The target is Immunity protein 51 of a polymorphic toxin system from Nocardia.

Target sequence: MRKHCDRYGGNVPHDSTPASEPVLLSLSVPTPERADLVHELVRPPSANPQAPVLDLDLPDVEVAEFLVGAAHSDTGFVASTESGARAVAVVAATVAALCGEDIRTALTSPDIEFLRGLSAPAVQALREVLLAIETTRPDEVNAALRVLVPGP

Starting minibinder sequence: GLRSELDEALREIREAERAYASGRASREEARRALNAVMALYEILRAQPEQFIRTPEEARMFEELARRYRALNRRLNQ

All structures and binding effects described here were predicted by computation, not measured.

## Step 1: Position 45

The binder substitution R45->M, in helix 2, scored far below the starting design. The arginine had only grazed target P121, yet the methionine variant could not be placed reliably on the target. So marginal a contact does not explain the drop.

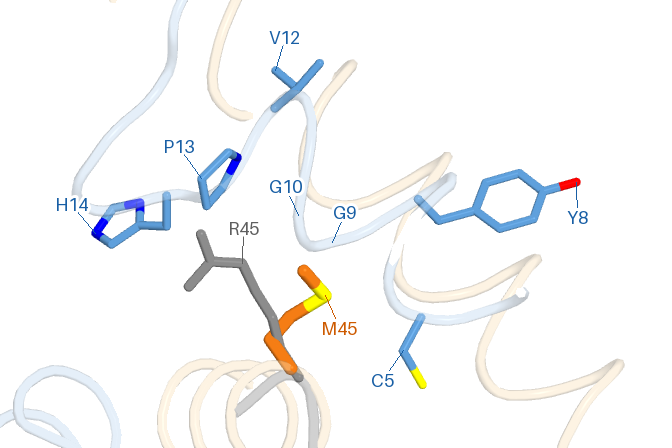
R45->M overlaid on the parent pose near target V12, P13 and H14, with the old side chain gray, the new one orange and target residues blue. Dashes in these pictures mark polar contacts in a single prediction; the text counts only contacts that most of the models share.

## Step 2: Positions 5 and 8

With E5->L/E8->L in helix 1, the modelled interface deteriorated sharply. Both glutamates had rested against target H72, and binder E5 had hydrogen-bonded to it. Leucine's side chain cannot form that bond, which may be why no dependable pose emerged, although the two effects were not separated.

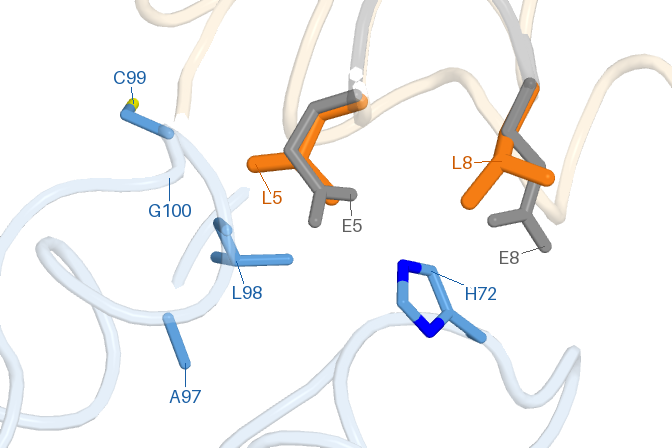
E5->L/E8->L overlaid on the parent pose near target H72, C99 and G100.

## Step 3: Positions 51 and 53

F51->Y/R53->L, in the loop after helix 2, was predicted to diminish binding greatly. Binder F51 had packed against target C99, E101 and F114, while R53 formed a salt bridge with E101. The variant's placement was uncertain. Burying a hydroxyl, losing the charge pair, or both could have been responsible.

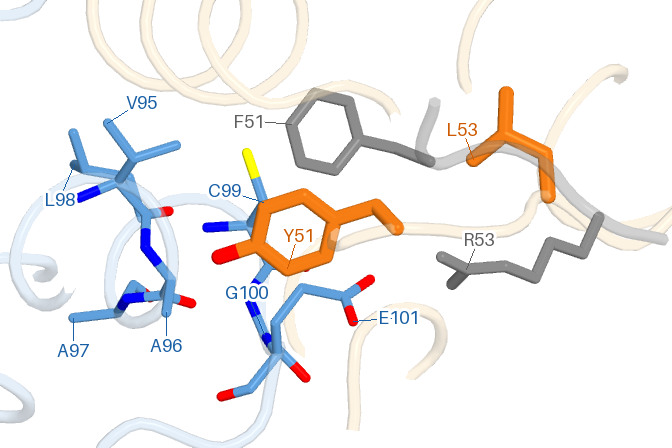
F51->Y/R53->L overlaid on the parent pose near target V95, C99 and E101.

## Step 4: Position 45

R45->S scored level with the parent sequence and was not kept. Serine made no lasting target contact, and binder E8 slipped off target H72. Arginine thus appeared dispensable here, suggesting that the trouble in step 1 came from introducing methionine.

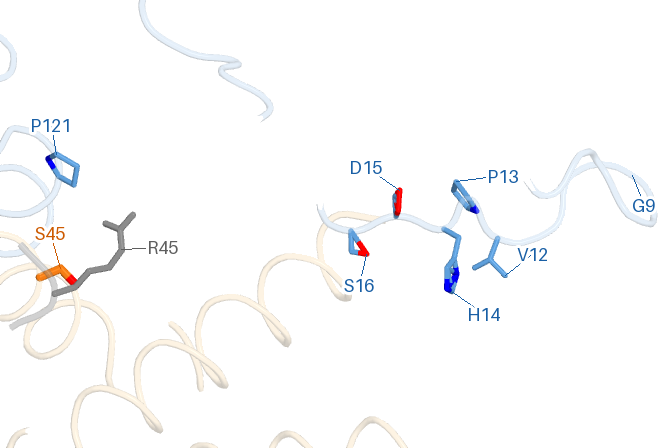
R45->S near target H14, D15 and P121.

## Step 5: Positions 45 and 47

The pair R45->M/Q47->M was expected to hurt binding. In the parent sequence, loop residue Q47 lay against target F114 and R45 brushed target P121. The variant gave no trustworthy pose from which to read new contacts, and the starting design remained the parent sequence.

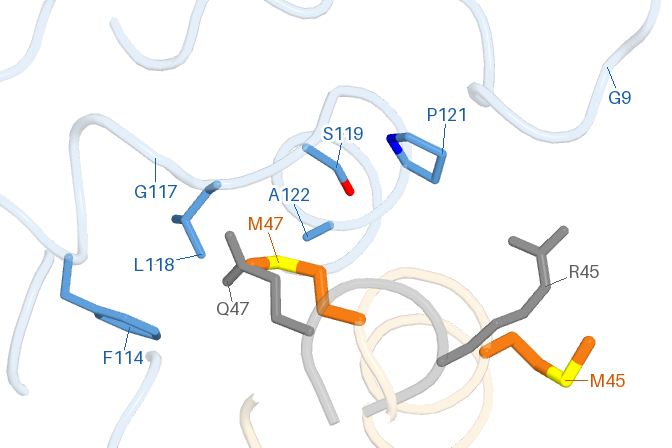
R45->M/Q47->M near target F114, L118 and P121.

## Step 6: Positions 12 and 38

E12->R/M38->R, spanning helices 1 and 2, was predicted to boost binding greatly and was carried forward. Binder E12 had lacked a stable partner, whereas R12 hydrogen-bonded to the backbone of target H72. Binder M38 had merely leaned on target E128, but R38 formed a salt bridge with it and packed against Q124 and A125. Binder E8 lost its packing on target H72.

Arginine offers a long stem for packing and a positive tip, a plausible match for a surface bearing glutamate. This step alone could not divide the credit between the substitutions.

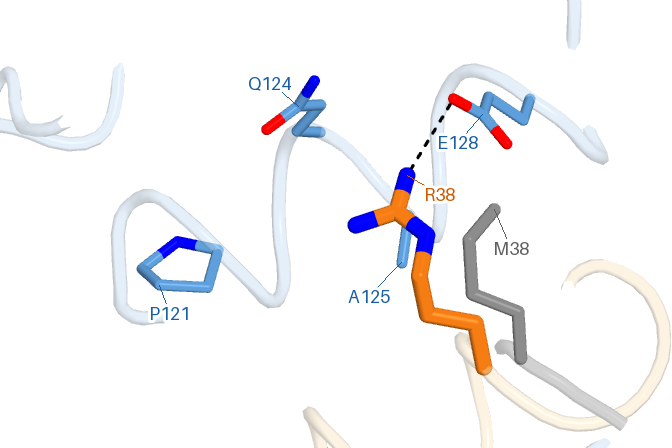
M38->R beside target Q124, A125 and E128.

## Step 7: Position 1

At the binder's N-terminus, G1->Y scored far below the new parent sequence. Glycine had lightly touched target C99 and G100, while tyrosine only skimmed G100, and binder E42 lost contact with target A122. The bulky ring apparently found nothing useful to pack against.

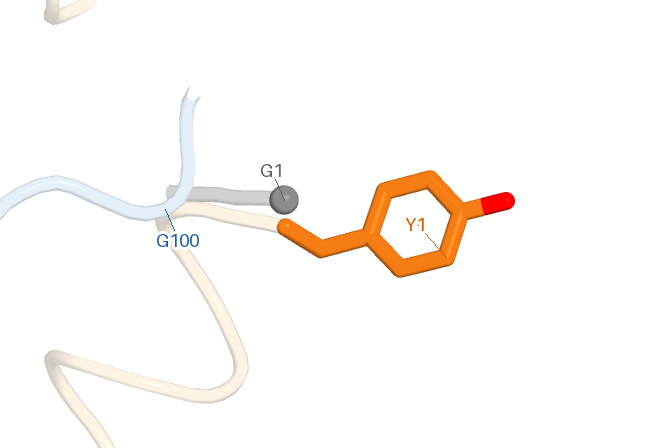
G1->Y beside target G100.

## Step 8: Position 32

The modelled interface deteriorated severely with R32->Y in helix 2. Arginine had been just within reach of target D74, and the tyrosine variant had no reliable placement. Lost attraction to the aspartate may have contributed, but the faint contact leaves the size of the effect unexplained.

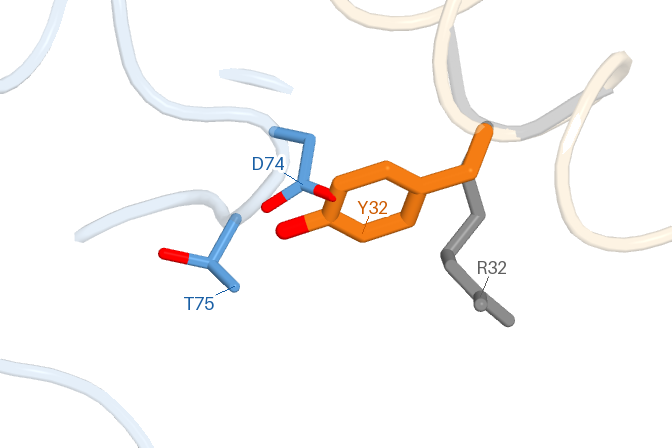
R32->Y overlaid on the parent pose near target D74 and T75.

## Step 9: Position 47

On its own, Q47->M was expected to hurt binding badly. Glutamine had packed against target F114 and hydrogen-bonded to the G117 backbone. Methionine settled against target L118 and A122 instead. Binder R32 and I43 gained packing, while E5, R38 and E42 lost some. Nonpolar contact seemed a poor replacement for an amide able to bond with the target's backbone.

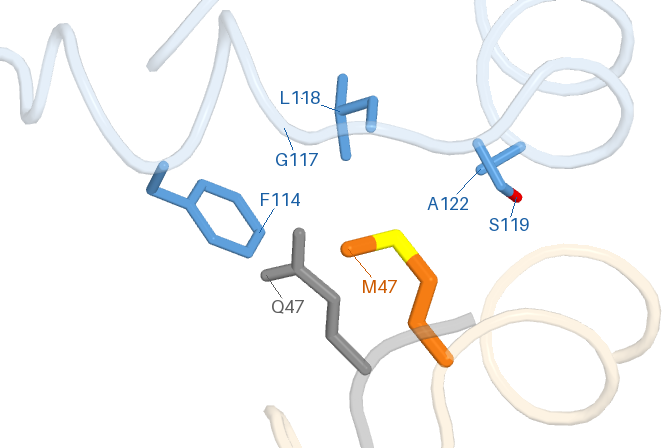
Q47->M among target F114, G117, L118 and A122.

## Step 10: Positions 2 and 47

L2->K/Q47->W scored far below the parent sequence. At the start of helix 1, lysine kept leucine's packing on target C99 and added hydrogen bonds to the C99 and G100 backbone and a salt bridge with E101. Tryptophan lay against target F114 and G117 but lost glutamine's hydrogen bond.

Elsewhere, binder L44 gained packing, while E42, I43 and Q50 lost their respective contacts with target A125, V95 and F114. Attractive new bonds can therefore accompany a poorer prediction overall.

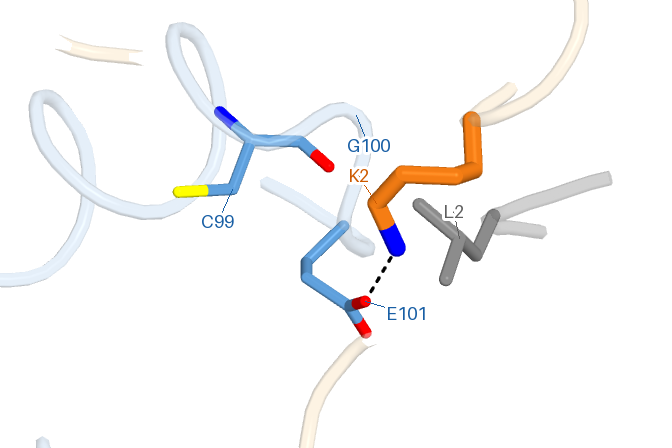
L2->K beside target C99, G100 and E101.

## Step 11: Position 43

I43->V, in helix 2, was predicted to diminish binding sharply. Isoleucine had nestled against target V95 and C99, and with valine the binder had no well-defined pose. Valine is only one carbon smaller, so this hydrophobic patch probably needs to be filled closely.

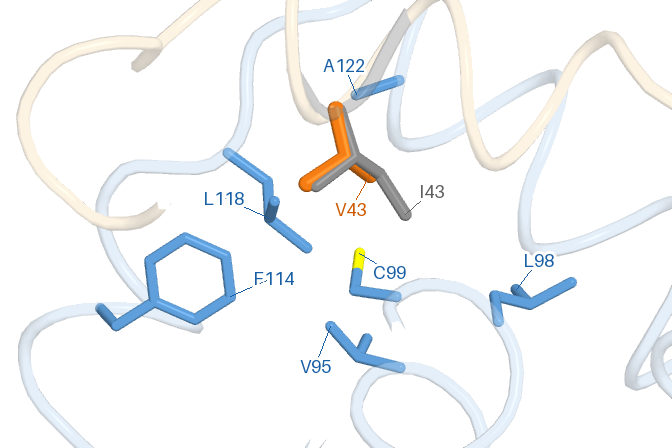
I43->V overlaid on the parent pose near target V95, L98 and C99.

## Step 12: Position 8

The modelled interface improved with E8->H, which joined the parent sequence. Glutamate had been making only glancing contact with target H72, whereas histidine packed against it. A flat, mostly neutral imidazole may offer the target's ring a better surface than a flexible, charged side chain does.

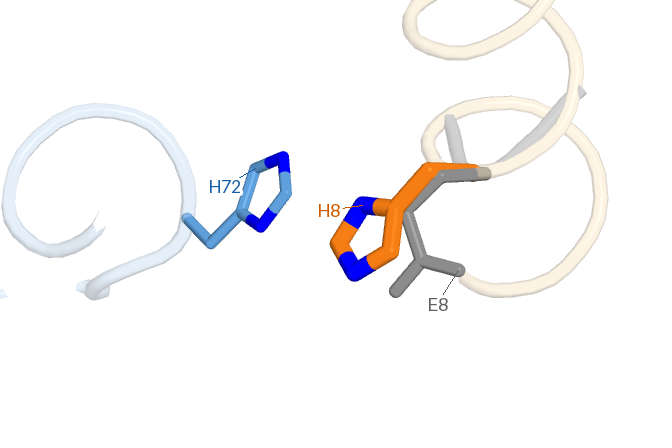
E8->H beside target H72, with the earlier binder overlaid on the variant's pose.

## Step 13: Position 42

E42->Y, in helix 2, scored far below the updated parent sequence. Glutamate had lain across target P121, A122 and A125. Tyrosine retained only P121, and the binder shifted. The rigid ring perhaps fitted this target helix less well than a slender, flexible chain.

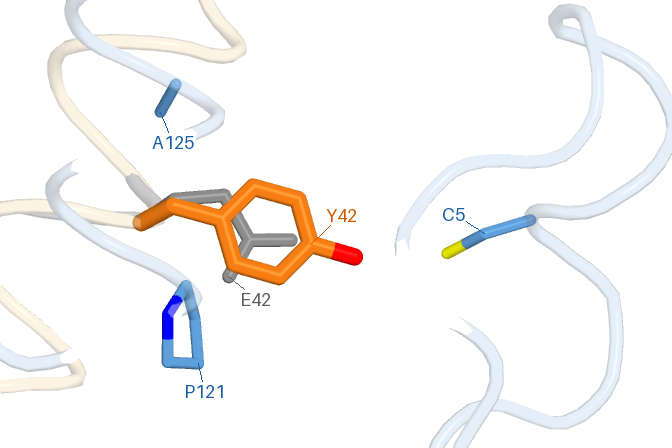
E42->Y near target P121 and A125, with the earlier binder overlaid on the variant's pose.

## Step 14: Position 40

Predicted binding was essentially unchanged by L40->M in helix 2, so leucine stayed. It had packed against target C99, while methionine only brushed L98. As the pose shifted, binder L44 took up contact with target C99, possibly compensating, and binder R12 lost a salt bridge it had been making with target D74.

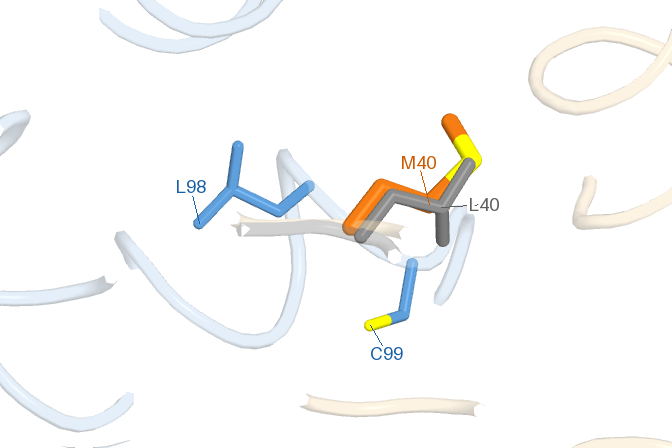
L40->M beside target L98 and C99.

## Step 15: Position 42

E42->R was expected to help binding, and this variant became the parent sequence. Arginine exchanged glutamate's packing on target P121, A122 and A125 for a hydrogen bond to Q124 and a salt bridge with E128. The charge reversal probably suited that acidic neighbor in a way tyrosine could not.

The binder also moved. Its G1 and E5 engaged target G100 and its N35 met target D74, while E5 lost packing on target H72, R38 left target A125, and R12 gave up its salt bridge.

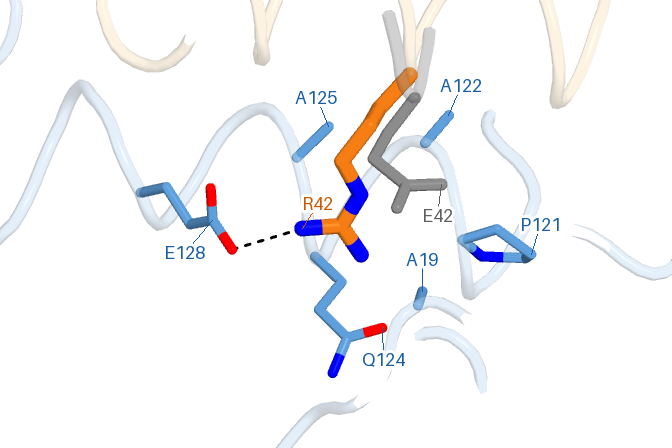
E42->R among target P121, Q124, A125 and E128.

## Step 16: Position 12

R12->A scored about the same as the parent sequence and was not adopted. Alanine lost the hydrogen bond to the target H72 backbone, binder G1 lost its bond to target G100, and binder A36 gained contact with target S73. This hints that R38 mattered more in step 6, although the background had since changed.

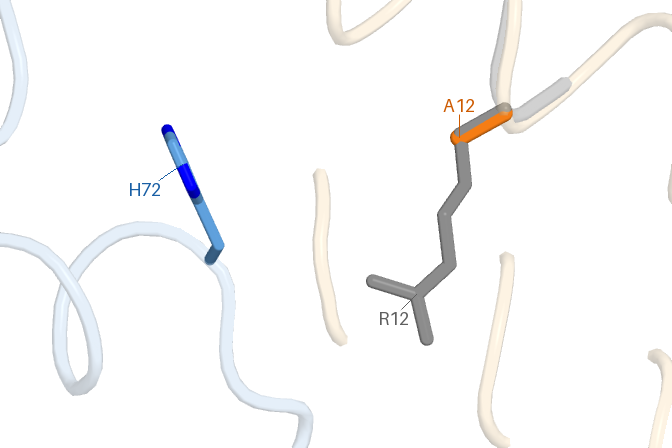
R12->A near target H72.

## Step 17: Positions 36 and 47

With A36->K/Q47->Y, the modelled interface deteriorated greatly. In helix 2, lysine kept alanine's contact with target D74 and added S73. Tyrosine preserved the hydrogen bonds glutamine now made to the target G117 and S119 backbone, and packed against F114 and L118.

The pose shifted, bringing new packing for binder A39, I43 and F51 but separating G1 and E5 from target G100, and R32 from target D74. Extra bulk at either position may have displaced the binder.

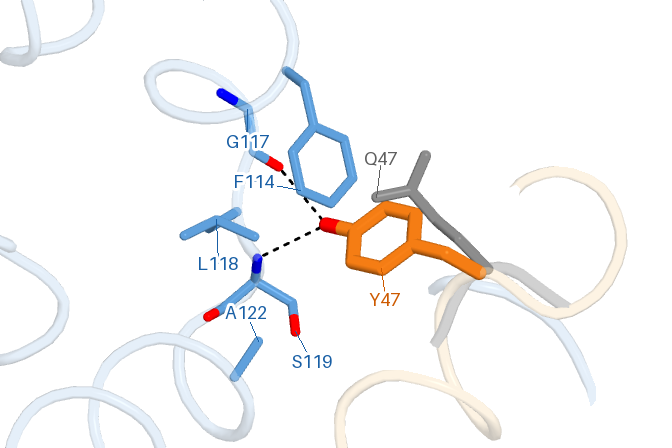
Q47->Y near target F114, G117, L118 and S119, with the earlier binder overlaid on the variant's pose.

## Step 18: Positions 8 and 47

H8->L/Q47->Y was predicted to diminish binding severely. Binder H8 had rested on target H72, and Q47 had engaged the target stretch from G117 to S119. No credible pose remained to show which substitution was responsible.

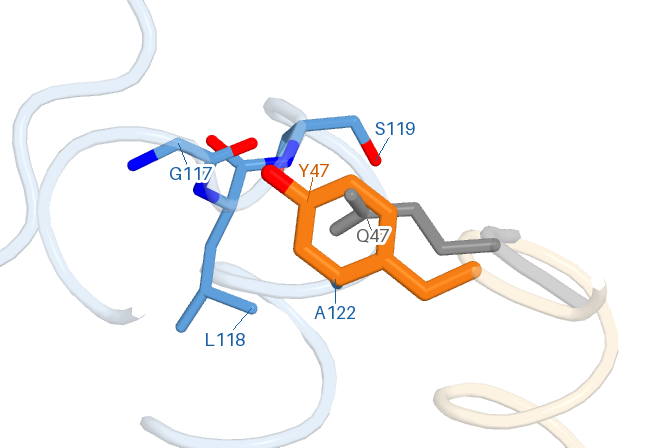
Q47->Y overlaid on the parent pose near target G117, L118 and S119.

## Step 19: Position 62

E62->D, in helix 3, was expected neither to help nor to hurt, and was not retained. Neither side chain made a persistent target contact, so shortening it while keeping the charge presumably changed little.

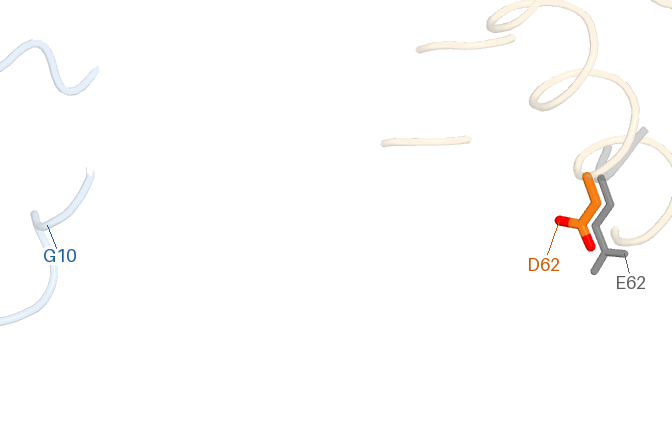
E62->D with target G10.

## The resulting design

The best design came from step 15. It carried E8->H/E12->R/M38->R/E42->R, scored far above the start and had a confidently predicted interface.

Final sequence: GLRSELDHALRRIREAERAYASGRASREEARRALNAVRALYRILRAQPEQFIRTPEEARMFEELARRYRALNRRLNQ

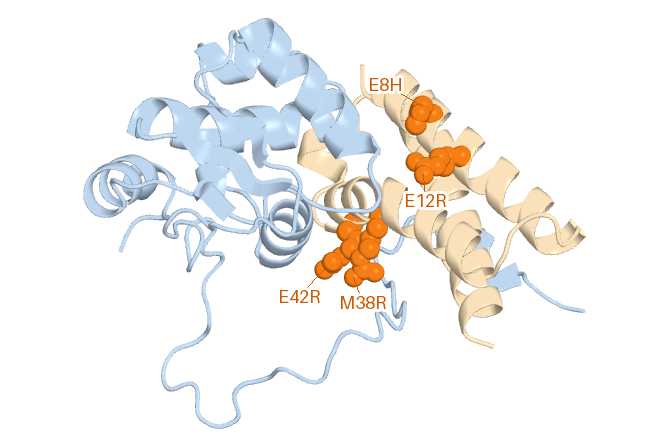
The final complex, with the target pale blue, the binder pale orange and side chains that differ from the start as orange spheres.

## What the target wants from a binder

The predictions favor long, positive side chains at binder positions 38 and 42, facing target Q124 and E128. Around target H72, they favor histidine at binder position 8, alongside a hydrogen-bonding E5, with R12 apparently optional. Binder L2, A39, L40, I43 and F51 cover the nonpolar patch formed by target V95, L98, C99 and F114, where methionine was tolerated at 40 but valine at 43 was not.

Glutamine is preferred at binder position 47, where it bonds to the target backbone at G117 and S119. Every variant replacing it scored lower, though only methionine was tested alone. The predictions also argue against tyrosine at binder positions 1, 32 and 42, methionine at 45, and the pairs E5->L/E8->L and F51->Y/R53->L. Overall, they favor a closely fitted hydrophobic center bordered by matched charges and hydrogen bonds, without added nonpolar bulk at its edges.